The site on this gamma-glutamylcyclotransferase AIG2-like domain-containing protein, from Alphaproteobacteria, posed a problem of mixed chemistry. It combined proline and aromatic rings with small residues, charged side chains and exposed loop backbone, so a binder had to cover nonpolar surface while accommodating the polar groups beside it. All structures and binding changes described here are a computational model's predictions, not observations.

Target sequence: MTGQGPEHRLATYGTLSPGESNFAQLADLQGTWSRGTVRGHRLPSGTGPAEGYPVFRADPSGPEVPVHLLYSPDLPTHWPRLDAFEGEGYRRAVIEVQTPDGPVLANIYLAA

Starting minibinder, 73 residues: NNMSEKELEKKLEELRKKIIKAGGKADDKTIDEMKVDLNEIIFEIIEDPEKKKIFGKRLREIHILFMELKKRR

Predicted starting complex, target first:
Amino acid sequence: MTGQGPEHRLATYGTLSPGESNFAQLADLQGTWSRGTVRGHRLPSGTGPAEGYPVFRADPSGPEVPVHLLYSPDLPTHWPRLDAFEGEGYRRAVIEVQTPDGPVLANIYLAA
Amino acid sequence: NNMSEKELEKKLEELRKKIIKAGGKADDKTIDEMKVDLNEIIFEIIEDPEKKKIFGKRLREIHILFMELKKRR
Repeated sequence: MTGQGPEHRLATYGTLSPGESNFAQLADLQGTWSRGTVRGHRLPSGTGPAEGYPVFRADPSGPEVPVHLLYSPDLPTHWPRLDAFEGEGYRRAVIEVQTPDGPVLANIYLAA
Repeated sequence: NNMSEKELEKKLEELRKKIIKAGGKADDKTIDEMKVDLNEIIFEIIEDPEKKKIFGKRLREIHILFMELKKRR
């Protein structure tokens, strides 16, 4: 994989998604949005710092969960800001996203 | 995509004015109408690379204004 793989993609399932409360964190990044699925479990609330906010737990054997997928050349310079925004209730990891054009790798914020 | 750039420009400006005029006194019906308008704008912009270049910063700004309006109620 080149440096343009998952470092240029973010899958969202919660408040960062288009139409959700924190979309402004991503709204002006260059690039395009599409749809896909990830395997695992979306919970409506985390615990501790993530209480009241959706979290995701990856599980390759789990159900498909719909996500929005951002491709953006700007993302590499924004990961420190986005990591700080999400805080200690989340950790960023790489996940496989199924798309109509086949699987791609993307970053995702998981439950910590 | 069913909006021209000119129509989208007009919708963004109309929504911005509506948010500013409402201030902290918007009722639930007005908030719901603004949310519908905002979502229509979001989904017109985010899947079109040309509209993203033109309107991305304004979309971010209006999203922030709307969320601030909701907080003040």

The binder's second helix laid Ile42, Phe43 and Ile46 against a patch formed by target Pro18, Phe23 and Trp33. Its third helix ran along the target from Ser21 to Thr32, making both nonpolar contacts and hydrogen bonds to the backbone. Each candidate carried one or two binder mutations and was compared with the template, the best design up to that point.

The first candidate was Leu59Trp, in the third helix, where leucine packed against target Phe23 and Ala27. The mutation was predicted to destabilize the complex severely. The model could no longer place the binder reliably, perhaps because the indole needed more room than the site offered.

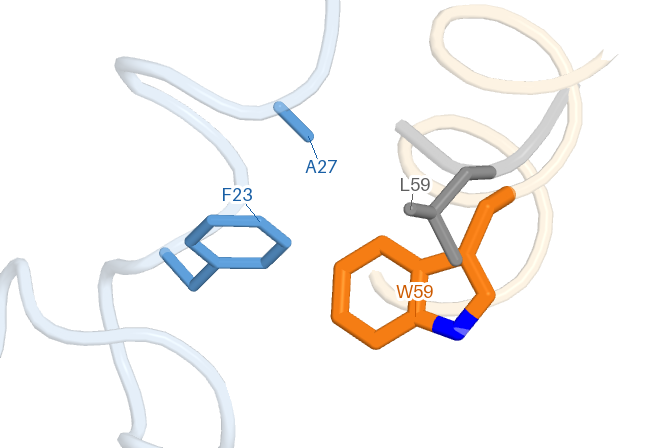
Leu59Trp laid onto the earlier pose near target Phe23 and Ala27, with the old side chain gray, the new one orange and target residues blue. The close-ups each come from a single predicted structure, whose polar contacts are dashed; the description keeps to bonds found in a majority of the models.

The next candidate paired Asn39His with Lys52Met. Asn39, in the second helix, grazed target Gly19, while Lys52, in the third, hydrogen-bonded to the backbone of target Ala27 and Leu29. Predicted affinity increased, and this pair became the template. His39 made no lasting target contact, and Met52 brushed target Ala27, Leu29, Gln30 and Gly31. Binder Glu47 gained a salt bridge to target Arg35, while Ile42 left target Pro18 and Ile46 left target Phe23. The lysine's hydrogen bonds seemed dispensable, but neither mutation could be credited alone.

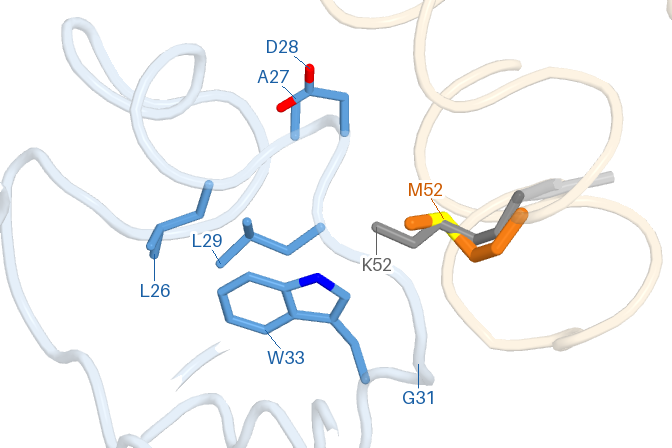
Lys52Met with target Ala27, Leu29, Gly31 and neighboring residues.

Lys57Arg changed a third-helix residue that only skimmed target Asp28. In modelled binding, candidate and template roughly tied, and the template was kept. Arginine remained just as peripheral, so exchanging one positive side chain for another probably mattered little.

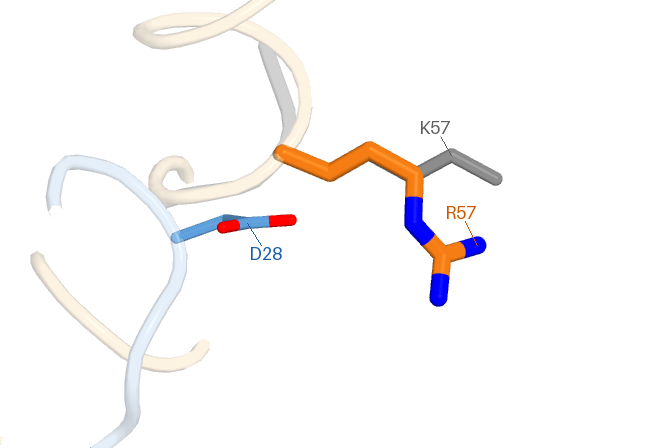
Lys57Arg beside target Asp28.

Phe43Leu replaced the ring that rested on target Pro18. Recognition of the target was predicted to deteriorate sharply. Leucine lost the proline and only grazed target Arg35. Aromatic faces pack well against proline rings, and a branched aliphatic group apparently could not substitute.

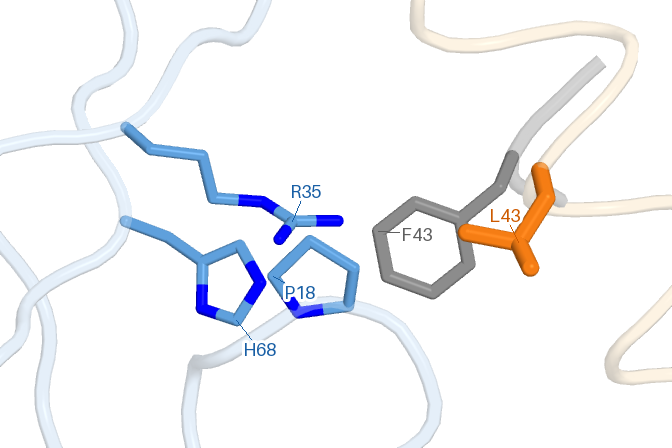
Phe43Leu with target Pro18, Arg35 and His68.

Arg60Met altered a residue that hydrogen-bonded to the backbone of target Ala24 and lay against Ala24, Ala27 and Asp28. The model rated it a major setback. No dependable pose emerged. Methionine kept a long, flexible chain but lacked the guanidinium group, whose hydrogen bonding and positive charge near target Asp28 may both have mattered.

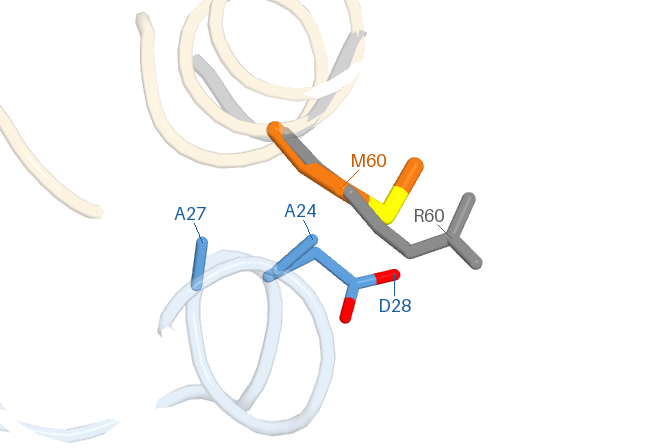
Arg60Met with target Ala24, Ala27 and Asp28.

Phe43His put a different ring at the contact with target Pro18. Its computed effect on binding was strongly unfavorable. Like leucine, histidine lost the proline and made only glancing contact with target Arg35. Aromaticity alone seemed insufficient when the ring was smaller and more polar.

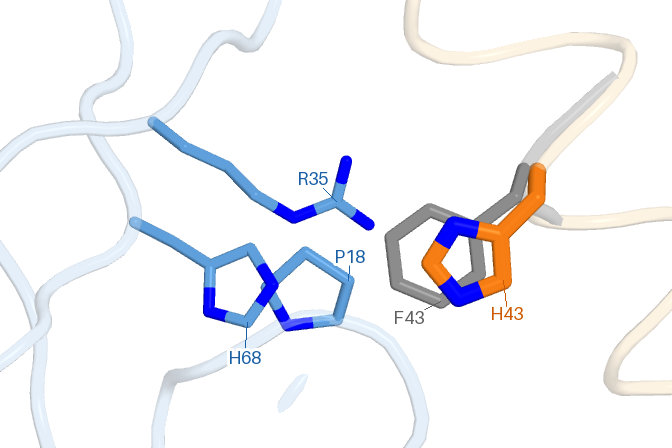
Phe43His with target Pro18, Arg35 and His68.

Leu59Ser shortened a side chain that, in this template, packed against target Phe23. The modelled complex was greatly destabilized. Serine scarcely reached Phe23, and the binder shifted. Its Ile42 moved from target Phe23 to Pro18, and its Phe43 from Pro18 to Arg35, while Ile46 met target His68 and lost its backbone hydrogen bond to Trp33. Leucine's nonpolar bulk probably helped seat the whole interface.

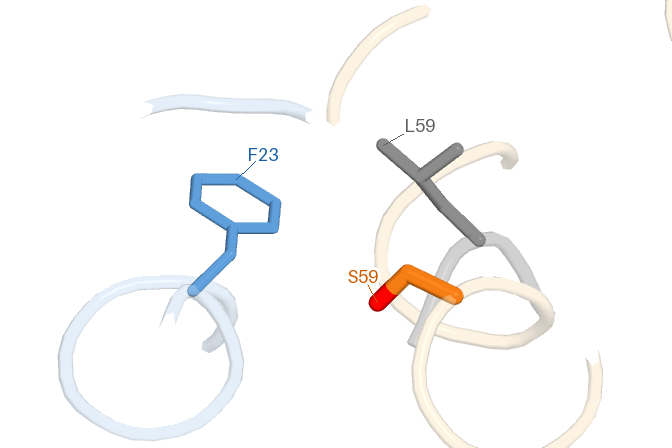
Leu59Ser near target Phe23, with the old binder laid onto the new pose.

Ile42Val and Ile46Val each removed one carbon from the second helix. Ile42 had touched target Phe23, while Ile46 had packed on target Pro18 and Trp33 and shared a backbone hydrogen bond with the latter. Predicted affinity fell steeply. Val42 switched to Pro18, and Val46 kept its predecessor's contacts and added Phe23. These contacts did not explain the loss, although shorter side chains may have filled the patch less snugly.

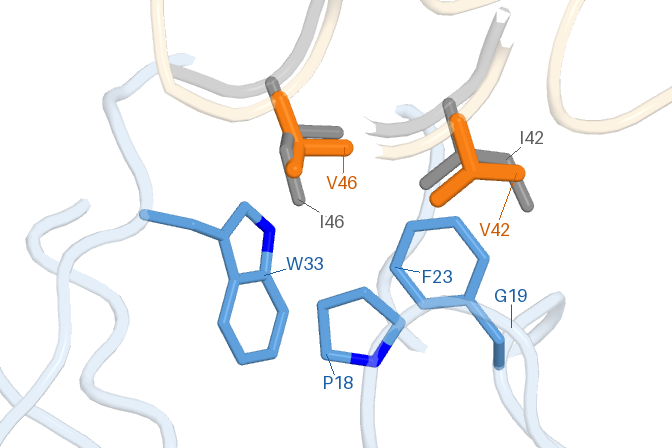
Ile42Val and Ile46Val with target Pro18, Gly19, Phe23 and Trp33.

Met52Ile revisited the residue that lightly touched target Ala27, Leu29, Gln30 and Gly31. The predicted advantage went to the candidate by a wide margin, making it the template. Ile52 packed against target Gln30. Binder Ile42 regained target Pro18, Ile46 regained Phe23, and Leu59 moved from Phe23 to Ala27. The binder's Glu47 salt bridge and Ile46 backbone hydrogen bond both disappeared. A compact, less flexible side chain plausibly settled better against the loop, allowing packing that outweighed those polar losses.

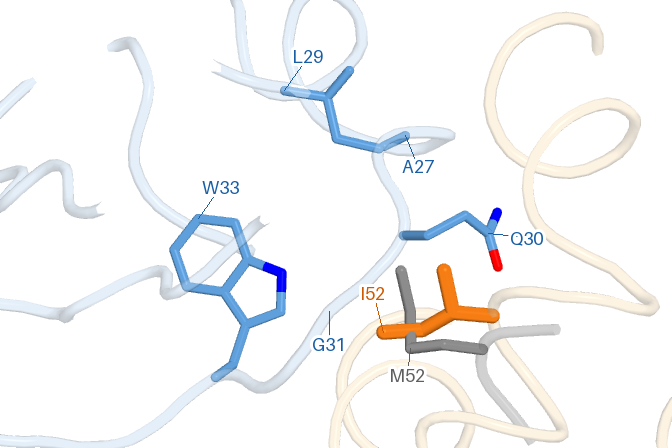
Met52Ile with target Gln30 and nearby Ala27, Leu29, Gly31 and Trp33.

Phe43Met and Ile46Met together changed two residues on target Pro18, the second of which also contacted Phe23 and Trp33. Recognition was expected to deteriorate greatly. The binder had no well-defined placement. Flexible chains may have reproduced the shapes of a ring and a branched residue poorly, though their separate effects were unknown.

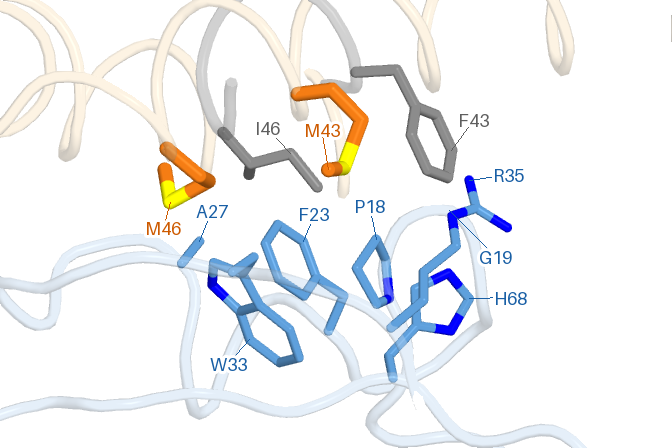
Phe43Met and Ile46Met with target Pro18, Phe23, Trp33 and surrounding residues.

Phe43Tyr, at the contact with target Pro18, was combined with Lys57Arg, at the fringe near target Asp28. The prediction was a setback. Tyrosine stayed on Pro18 and added hydrogen bonds to its backbone and to target His68, while Arg57 still only grazed Asp28. Lys57Arg had been about neutral in an earlier template, so tyrosine was the likelier cause. Its new bonds perhaps failed to repay the cost of taking a hydroxyl out of water.

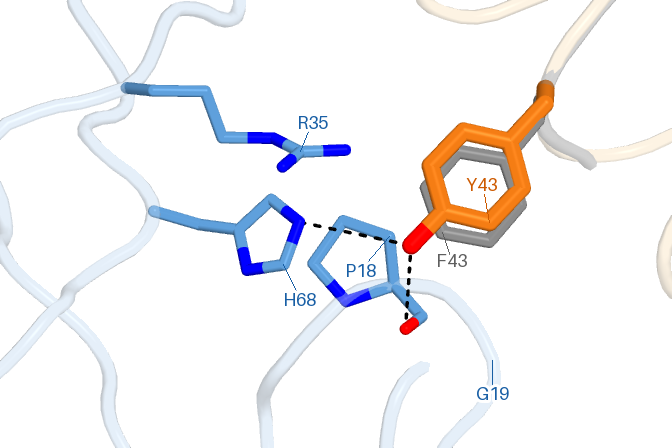
Phe43Tyr with target Pro18, Gly19, Arg35 and His68.

His63Trp enlarged a third-helix ring that lay against target Phe23 and Ala24. The modelled effect was highly unfavorable. Tryptophan contacted target Gly19 and Phe23 and hydrogen-bonded to the Glu20 backbone. Binder His39 engaged target Gly19, and Ile46 recovered its backbone bond to Trp33. However, Ile42, Ile46 and Ile52 lost their packing on target Pro18, Phe23 and Gln30, respectively. The larger ring seemed to gain local contacts at the expense of fit elsewhere.

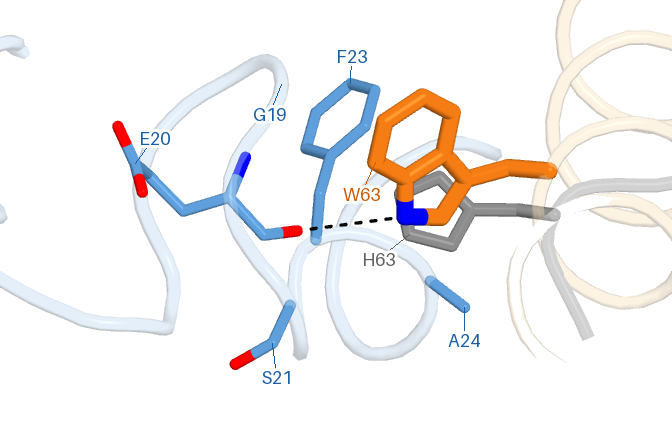
His63Trp with target Gly19, Glu20, Ser21, Phe23 and Ala24.

Phe43Trp came with Ile62Val. Phe43 sat on target Pro18, whereas Ile62, in the third helix, had no consistent target contact. The pair was predicted to destabilize the complex substantially. Tryptophan kept Pro18 and also reached target Arg35 and His68, while Val62 stayed out of contact. The added contacts did not account for the result; an oversized ring or altered packing within the binder could have been responsible.

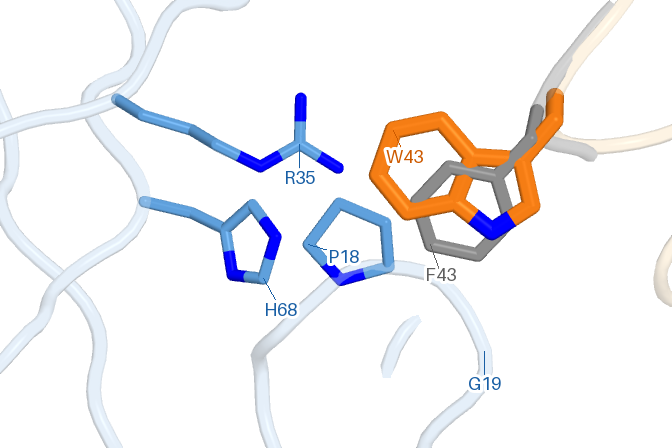
Phe43Trp with target Pro18, Gly19, Arg35 and His68.

Pro49Glu and Met67Val lay at opposite ends of the third helix's binding face. Pro49 brushed target Gln30, Gly31 and Thr32, and Met67 packed against target Ser21. Computed affinity decreased. Glu49 settled on Gly31, but Val67 hardly reached Ser21. Binder Ile46 regained its backbone bond to target Trp33, while Ile52 lost target Gln30 and Leu59 lost Ala27. Either valine's shorter reach or the loss of proline's rigidity may have loosened the helix.

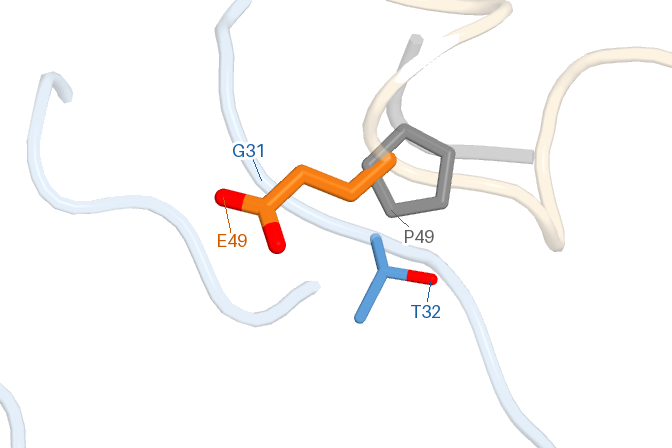
Pro49Glu with target Gly31 and Thr32.

Leu59Phe introduced a ring where leucine now rested on target Ala27. Predicted binding favored the template by far. As with tryptophan, no trustworthy pose was found. Taken with the serine result, this suggested a space that needed filling but could not accept an aromatic ring.

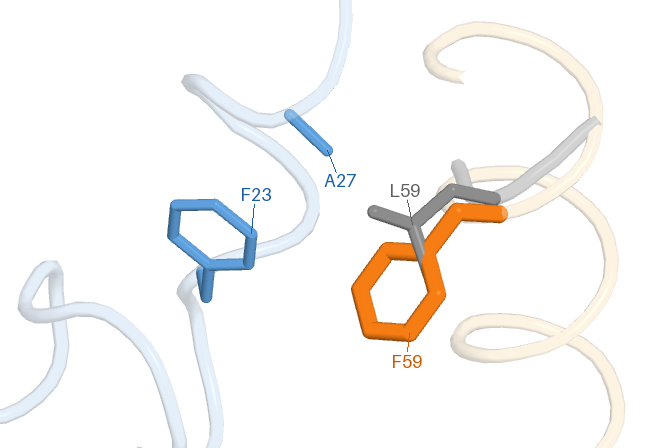
Leu59Phe laid onto the earlier pose, with target Phe23 and Ala27.

His63Tyr exchanged the ring packed against target Phe23 and Ala24. Modelled recognition deteriorated sharply. Tyrosine kept both contacts, packed on target Gly19 and Glu20, and hydrogen-bonded to their backbones. Binder Ile46 bonded to the backbone of target Trp33, and Glu47 and Pro49 engaged target Thr32. Yet Ile42 lost target Pro18, as it had with tryptophan at position 63, and Leu59 lost Ala27. Again, a larger ring appeared to disturb more valuable packing.

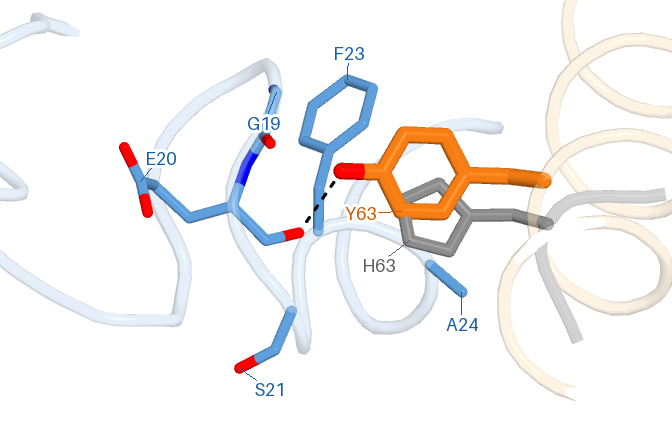
His63Tyr with target Gly19, Glu20, Ser21, Phe23 and Ala24.

Leu59Met and Arg60His changed neighbors that packed on target Ala27 and on target Ala24 and Asp28, respectively. The pair was predicted to be a severe setback. The model could not settle on a pose. Both positions had already been sensitive to single mutations, so either methionine's different shape or histidine's shorter reach and weaker charge might have contributed.

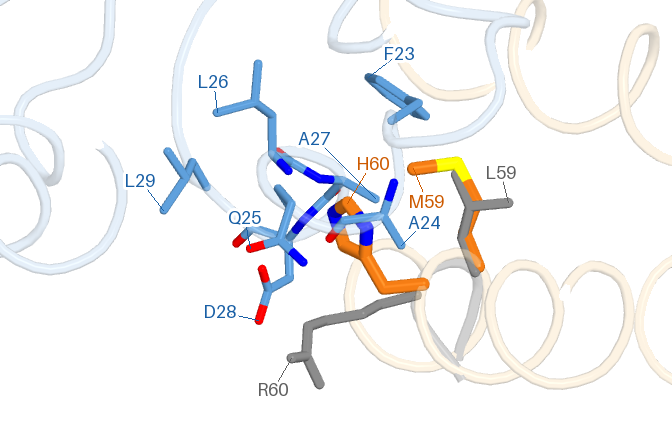
Leu59Met and Arg60His laid onto the earlier pose, with target residues Phe23 through Leu29.

The best design overall was the Met52Ile candidate, which differed from the start by Asn39His and Lys52Ile. Its interface was modelled with confidence, and its predicted binding was far better than the starting design's.

Final sequence: NNMSEKELEKKLEELRKKIIKAGGKADDKTIDEMKVDLHEIIFEIIEDPEKIKIFGKRLREIHILFMELKKRR

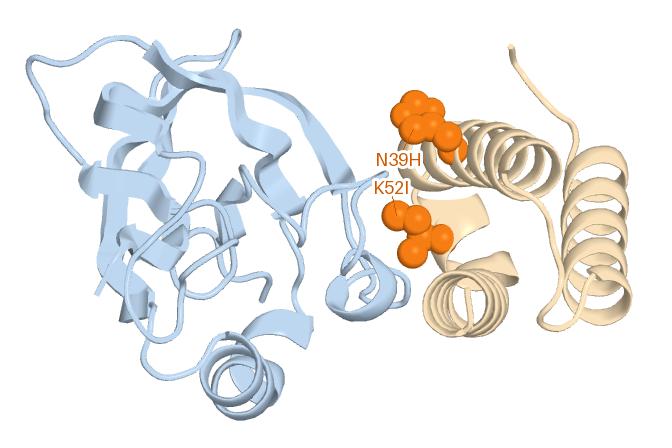
The final complex, with the target pale blue, the binder pale orange and the side chains that differ from the start as orange spheres.

For this target, the predictions favored closely fitted, largely nonpolar packing. On the binder's second helix, that meant phenylalanine at 43 against target Pro18, with isoleucines at 42 and 46 covering the Pro18, Phe23 and Trp33 patch, although those two were never changed singly. On the third helix, it meant isoleucine at 52 against target Gln30, leucine at 59 against Ala27, a long, positive arginine at 60 across Ala24 and Asp28, and a compact histidine at 63 against Phe23 and Ala24. The evidence for methionine at 67, on target Ser21, was less direct. Position 57 accepted lysine or arginine, and His39 had no demonstrated role of its own.

The predictions argued against aromatic rings or a small polar residue at 59, larger rings at 63, removing the charge at 60, and every tested replacement for Phe43. They also discouraged trading packing for extra hydrogen bonds, since several candidates gained such bonds and still bound less well in the model.